The target is MraZ, a transcriptional regulator from Chloroflexota bacteria. Its binding site is a largely nonpolar patch, formed from helices, strands and loops and bordered by positively charged side chains.

Target sequence: MFFGEFEYKLDEKGRFPLPPGIRPSMKDGLILAPGTGEKCIYAYPLCEWKKLSESLKSTTVAPSKMRRLNRALFALAFDVNLDAQGRLTLPAPLKSYAGVNIEVIVAGVNNYIEIWDKETWESEKKASQEQAWQIIETLEGN

Starting minibinder, 87 residues: SEAEKEKAYDEIFTKLIENLLEVAMNDDDMLDEGVTEQQLKDMVKKFADDALRKMDEKGLPDSAFQDAEQFLRMIEKLVSEAVKENQ

Backbone model:
């Protein structure tokens, strides 16, 4: 289970070390995919990716939106490995999509992580805080 | 220059991925509205041709062309599977 935010800088080859607490889960490889509706990169441990893949093959009919989301992730996914120093190399097309420059935020989201450009992350964080305050005001009976 | 080629790569692939995600996310709705499988494939081909033309114009390396072709093969398969599900 992944939590928290971690800040890193990419080196000249577009690499950064994954947080030490996350590396064991991804030592055998990981899947990178573009964030759907979000300008970020999703990163899944292989075991979590296999669970997602198996849910798509279930004999139970999945909701249409879930099937579309999972197909988009599979179609644009990269199977990658950490290097000997535990560094992740971002595939250039995904780096371009997410607008990743030099500074990255790694955010834990339970069973996967998100990789963001730092400036984009700060903008999304402010927007989410504003929406949360609006929702809280509504629930309190404004 | 190398800086111009890097910027071109970023622009081209950002747009290509955005367009391909939009098709992948909305293909069921398009099919329900009467867009044919061939029309969806033609849209994907147009995105590919536009990206390849821009890469050629900017002199990008063969690896950039290989990256684009990989995405196109994956998305064409996705579109074909969506058409079968709606039949």
């Amino acid at each position: 289970m992944f939590f928290g935010e971690f800040e890193y800088k990419l080196d000249e080859k577009g690499r950064f070390p994954l947080p030490p607490g996350i590396r064991p889960s991804m030592k055998d490889g990981l899947i990178l995919a573009p964030g759907t509706g979000e300008k970020c990169i999703y990163a899944y441990p292989l075991c979590e990716w296999k669970k997602l893949s198996e849910s798509l093959k279930s004999t139970t009919v999945a909701p249409s939106k879930m099937r579309r989301l999972n197909r988009a992730l599979f179609a644009l996914a990269f199977d990658v490995n950490l290097d000997a120093q535990g560094r992740l190399t971002l595939p250039a097309p995904l780096k371009s999509y997410a607008g990743v420059n030099i500074e990255v935020i790694v955010a834990g989201v339970n069973n996967y992580i998100e990789i963001w450009d730092k400036e984009t992350w700060e903008s999304e964080k402010k927007a989410s805080q504003e929406q949360a305050w609006q929702i809280i005001e509504t629930l309190e009976g404004n | 220059s190398e800086a111009e080629k890097e910027k071109a790569y970023d622009e081209i692939f950002t747009k290509l991925i955005e367009n391909l995600l939009e098709v992948a996310m909305n293909d069921d709705d398009m099919l329900d509205e009467g867009v044919t499988e061939q029309q969806l494939k033609d849209m994907v081909k147009k995105f590919a041709d536009d990206a390849l033309r821009k890469m050629d114009e900017k002199g990008l390396p063969d690896s950039a062309f290989q990256d684009a072709e990989q995405f196109l093969r994956m998305i064409e398969k996705l579109v074909s599977e969506a058409v079968k599900e709606n039949q």

The binder's first and third helices lie against target Pro34, Ala75, Leu76, Phe78, Pro93 and Tyr97, while its acidic residues pair with target Lys39, Arg67, Arg68 and Arg71. All structures here are computed, and the effects on binding are estimates that no experiment has checked.

Binder Leu21, in the first helix, rests against target Pro34, Leu76 and Tyr97, so what follows from L21E? The result is a predicted loss, and the start remains the running best. The variant cannot be placed reliably on the target, probably because a charge is costly to bury among these side chains.

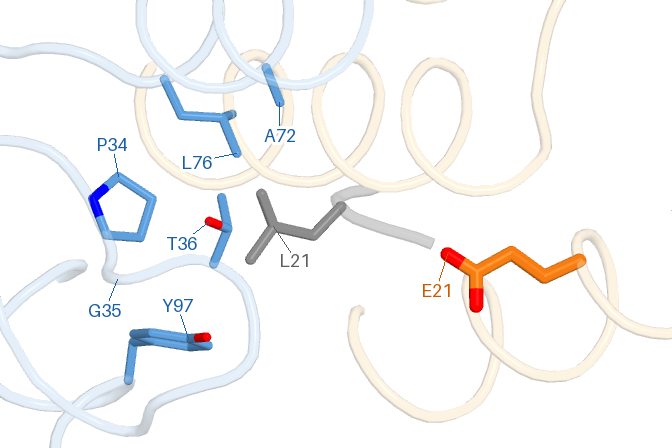
L21E laid onto the earlier design's pose, with the old side chain gray, the new one orange and target residues, including Pro34, Leu76 and Tyr97, blue. Throughout, dashed lines are the polar contacts of just the one model drawn; the discussion ignores those that don't recur across predictions.

What does F71L do in the third helix, where binder Phe71 touches target Leu76, Phe78 and Pro93? It brings a large predicted gain and is carried forward. Leucine keeps the first two contacts, and binder Met74 shifts from target Ala75 to target Leu76 and Phe78. The smaller side chain may let the helix settle more comfortably.

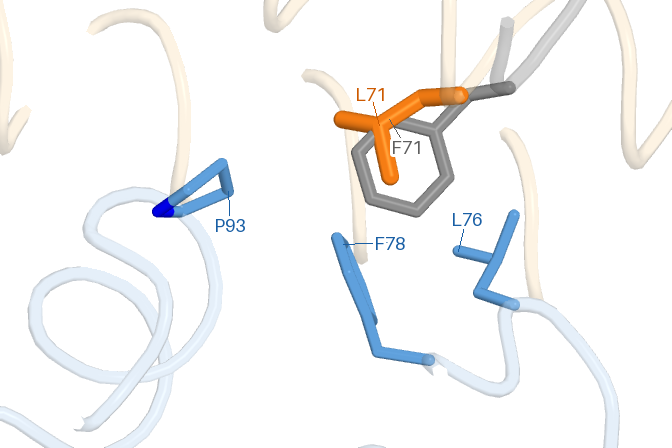
F71L beside target Leu76, Phe78 and Pro93.

How does D67G fare, removing a third-helix side chain that lies against target Pro93? A large loss is predicted, and no dependable bound arrangement emerges. Glycine may both give up that contact and loosen the helix.

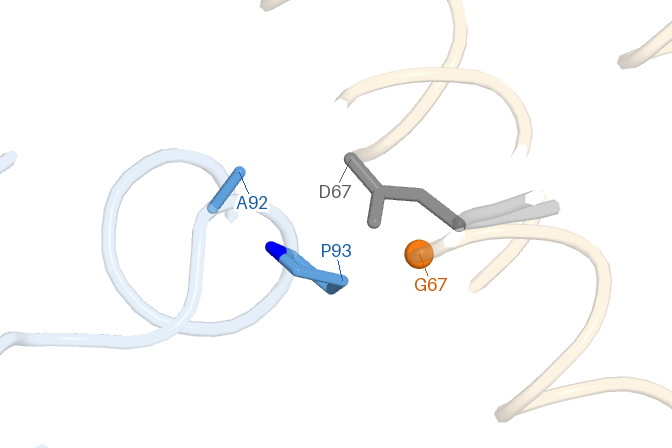
D67G with target Ala92 and Pro93.

Binder Phe13 meets target Pro93 from the first helix; what happens when F13W enlarges its ring? This variant suffers a large predicted loss. Its position on the target becomes uncertain, suggesting too little room for tryptophan.

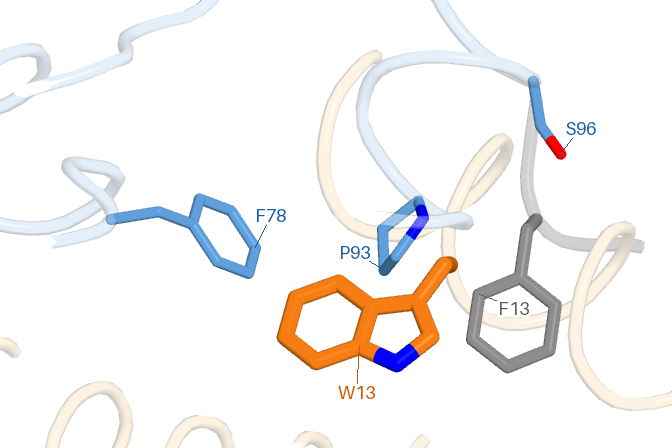
F13W near target Phe78, Pro93 and Ser96.

What about E18G, where binder Glu18 forms a salt bridge with target Lys39 and leans on target Tyr97? The answer is a predicted loss. Glycine only grazes the tyrosine and cannot pair with the lysine, and its flexibility may add a cost within the first helix.

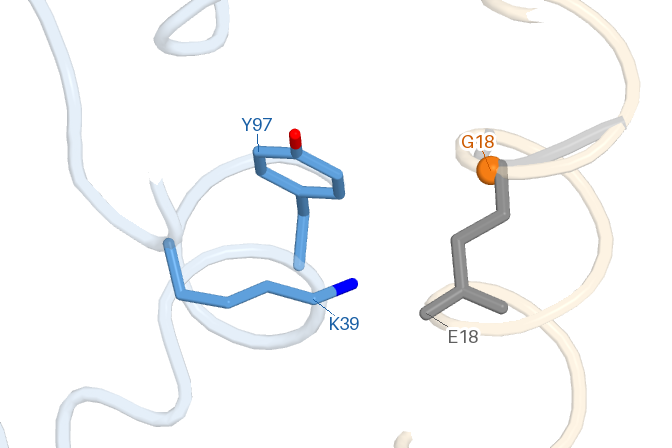
E18G with target Lys39 and Tyr97.

How does an aromatic ring compare when L21F replaces the leucine seated among target Pro34, Leu76 and Tyr97? The predicted loss is large, with no convincing placement of the binder. Nonpolar character alone seems insufficient here, and the rigid ring is probably too bulky.

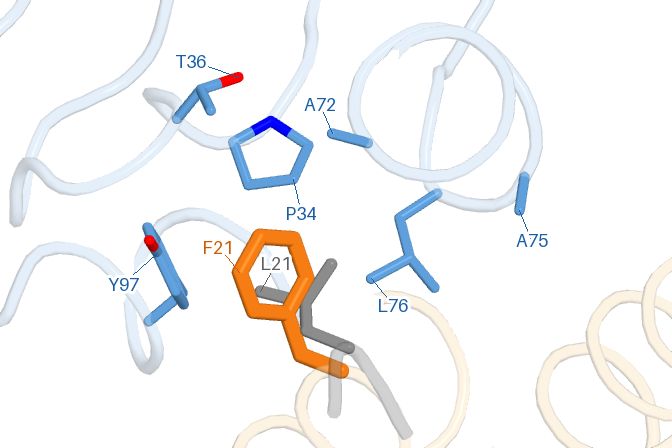
L21F among target Pro34, Leu76 and Tyr97.

In the third helix, binder Met74 touches target Leu76 and Phe78, and binder Glu85 pairs with target Arg67 and Arg71; what comes of M74W with E85S? Together they give a predicted loss. Tryptophan lies against target Ala75 instead, and serine makes no lasting contact. The altered packing, the missing salt bridges or both could be responsible.

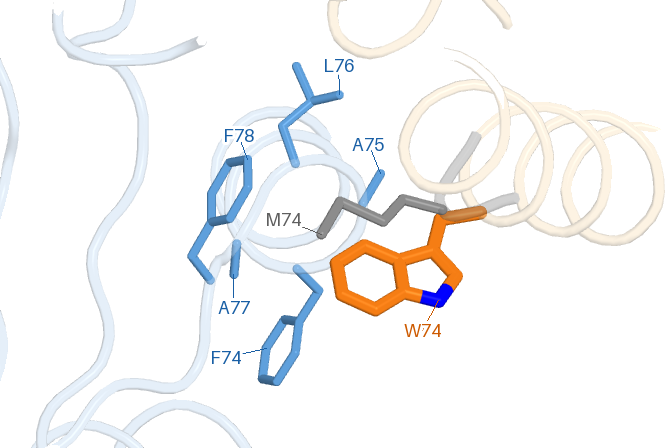
M74W beside target Ala75, Leu76 and Phe78.

What do E6Q and F13I do in the first helix, where binder Glu6 has no regular partner and binder Phe13 touches target Pro93? The pair yields a predicted gain, and both join the running best. Glutamine brushes target Ser96, isoleucine keeps the proline contact, and binder Thr14 and Leu21 reach target Tyr97 and Ala72, respectively, although binder Leu71 leaves target Phe78. A smaller residue at position 13 may let the helix sit closer, but neither replacement is tested alone.

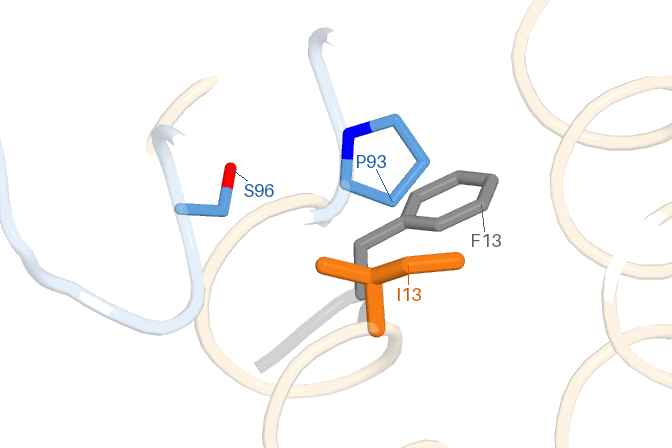
F13I with target Pro93 and Ser96.

Binder Ala24 only skims target Arg71, Ala72 and Ala75, so how does A24E change matters in the first helix? It produces a predicted loss. Glutamate forms a salt bridge with target Arg71 and touches target Ala75, but binder Leu78 loses that arginine and binder Leu21 loses target Ala72. A new charge pair may be worth less than the packing it disturbs.

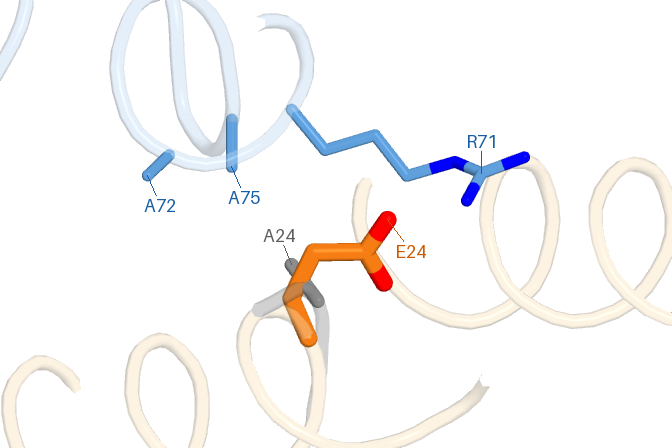
A24E near target Arg71, Ala72 and Ala75.

What is the effect of Q70W, at a third-helix glutamine in faint contact with target Phe78? The prediction is a large loss. Tryptophan settles against that ring, while binder Met74 parts from target Leu76 and Phe78. The newcomer appears to displace a more useful neighbor.

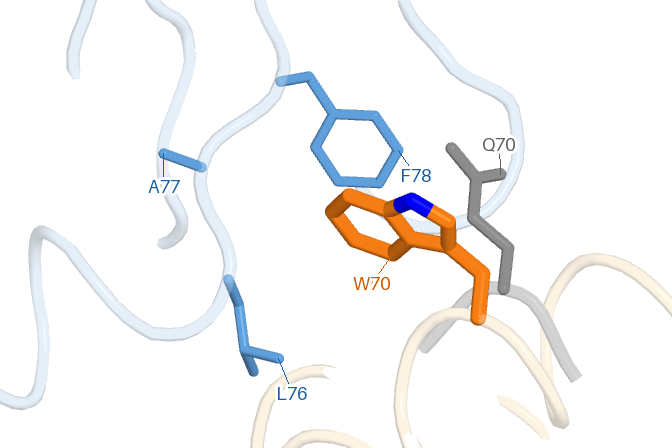
Q70W alongside target Leu76, Ala77 and Phe78.

Binder Ile17 sits against target Leu76, Pro93 and Tyr97, and binder Ala24 lightly meets target Arg71, Ala72 and Ala75; how do I17L and A24G fare together? They incur a large predicted loss. Leucine keeps its predecessor's partners and adds target Pro34, while glycine holds none, and binder Tyr9 and Leu71 lose target Ser96 and Leu76, respectively. Different branching or a more flexible first helix could be the cause, and this variant cannot separate them.

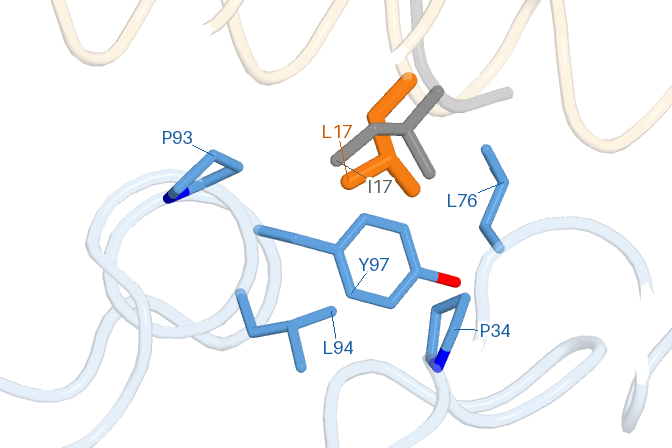
I17L among target Pro34, Leu76, Pro93 and Tyr97.

With binder Leu21 now touching target Pro34, Ala72, Leu76 and Tyr97, what does L21M do? Predicted binding is about the same, so leucine stays. Methionine contacts target Pro34, Thr36 and Tyr97, and binder Leu71 leaves target Leu76. A flexible, nonpolar chain can presumably adapt where a charge or a ring cannot.

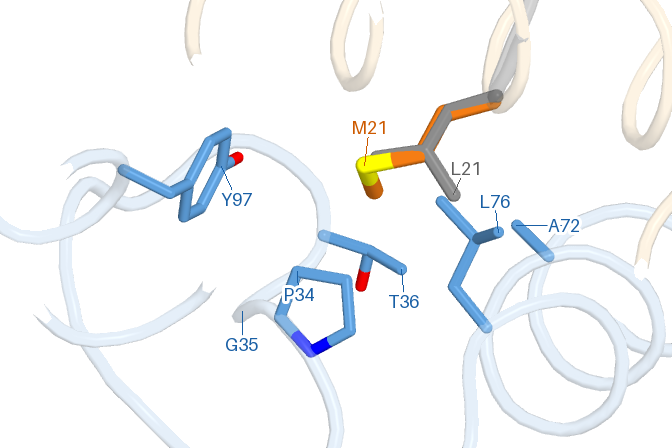
L21M with target Pro34, Thr36, Leu76 and Tyr97.

What if D67M puts a nonpolar side chain where binder Asp67 meets target Pro93? A large predicted loss follows. Methionine still touches the proline, but binder Tyr9, Met74 and Ile75 lose target Ser96, Phe78 and Leu76, respectively. Since glycine also fares poorly, aspartate may help position the helix in a way its direct contact does not explain.

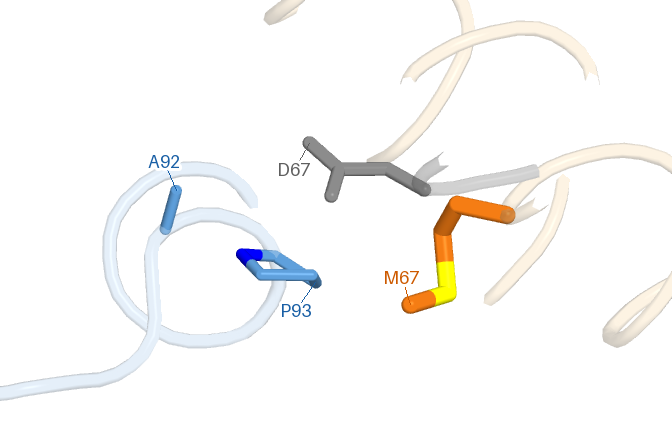
D67M beside target Ala92 and Pro93.

Late in the first helix, binder Asp27 makes a salt bridge with target Arg71; what comes of D27W? The prediction hardly moves, and aspartate is retained. Tryptophan lies against the same arginine, perhaps making up for the charge pair and for packing lost at binder Leu21 and Ile75.

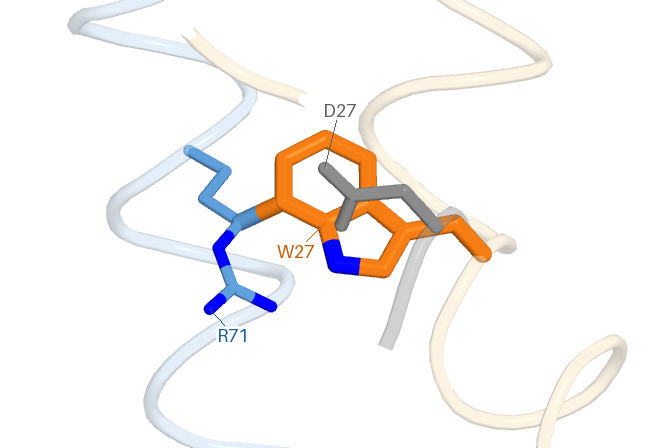
D27W with target Arg71.

And D28Q, which neutralizes the adjacent binder aspartate, currently paired with target Arg67? There is essentially no predicted change, and the running best stands. Glutamine rests against target Arg71 instead, suggesting that this edge accepts alternative contacts.

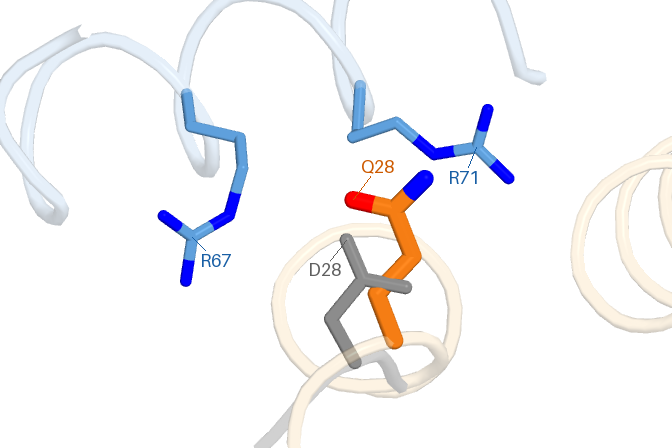
D28Q near target Arg67 and Arg71.

Binder Val35 lies in a loop with no stable target contact, while binder Met74 covers target Leu76, Ala77 and Phe78; what do V35Y and M74R bring? The combination registers a predicted loss. Tyrosine finds no partner, while arginine touches target Ala75 and hydrogen-bonds to the backbone of target Ala77. Binder Ile17 and Leu71 both lose target Leu76. Poorer nonpolar packing around position 74 is a plausible cause, though the loop replacement may contribute.

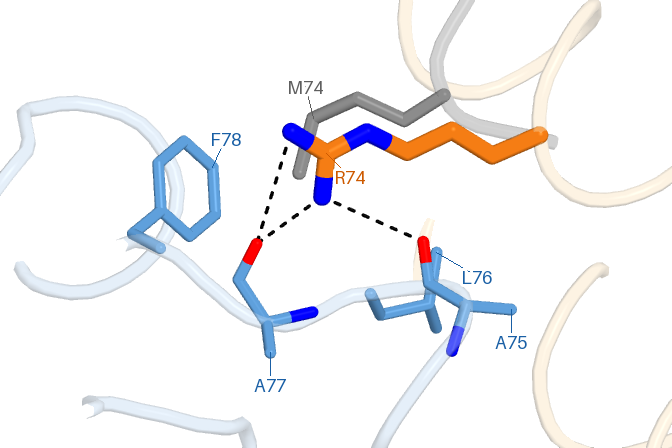
M74R alongside target Ala75, Leu76, Ala77 and Phe78.

How does L78F play out in the third helix, where binder Leu78 contacts target Arg71 and Ala75? It delivers a predicted gain and becomes the running best. The ring keeps both partners and reaches target Phe74, so added aromatic packing probably helps. Elsewhere, binder Leu20 meets target Leu76 as binder Leu71 and Ile75 leave it, and binder Leu71 regains target Phe78.

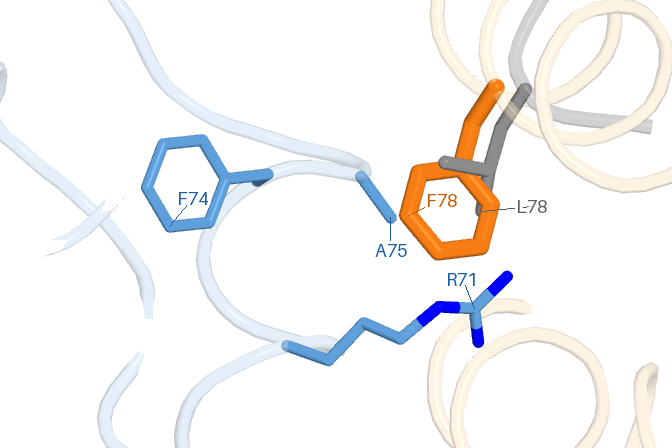
L78F with target Arg71, Phe74 and Ala75.

The best design overall carries E6Q, F13I, F71L and L78F, with a confidently modeled interface and a large predicted gain over the start.

Final sequence: SEAEKQKAYDEIITKLIENLLEVAMNDDDMLDEGVTEQQLKDMVKKFADDALRKMDEKGLPDSAFQDAEQLLRMIEKFVSEAVKENQ

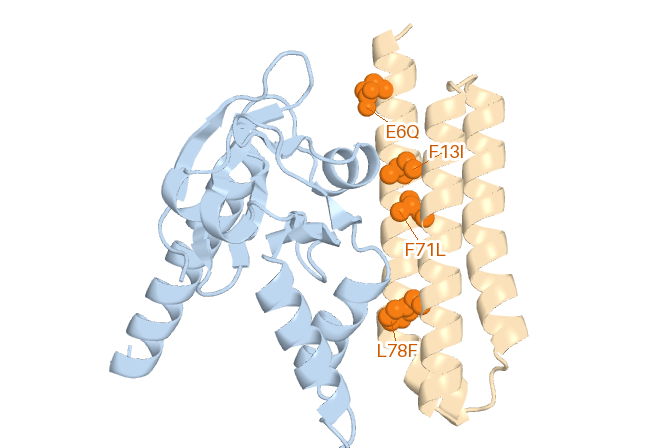
The whole final complex, with the target pale blue, the binder pale orange and side chains that differ from the start as orange spheres.

For this target, the predictions favor two helices presenting closely fitted nonpolar side chains. On the binder's first helix, Ile17 and Leu21 cover target Pro34, Leu76 and Tyr97. Position 21 tolerates methionine but neither glutamate nor phenylalanine, and isoleucine at 13, tested only alongside Gln6, fits against target Pro93 where tryptophan is disfavored. On the third helix, the preferences are aspartate at 67, leucine at 71, probably methionine at 74, and phenylalanine at 78, where a ring can reach target Phe74.

Around this core, the predictions favor keeping binder Glu18 opposite target Lys39. Acidic residues also suit the target's arginines, although binder positions 27 and 28 each accept a neutral replacement. The things to avoid are glycine at helical contact positions, excess bulk within the core, and new contacts that come at the expense of a neighbor's packing, as with glutamate at binder position 24 or tryptophan at 70.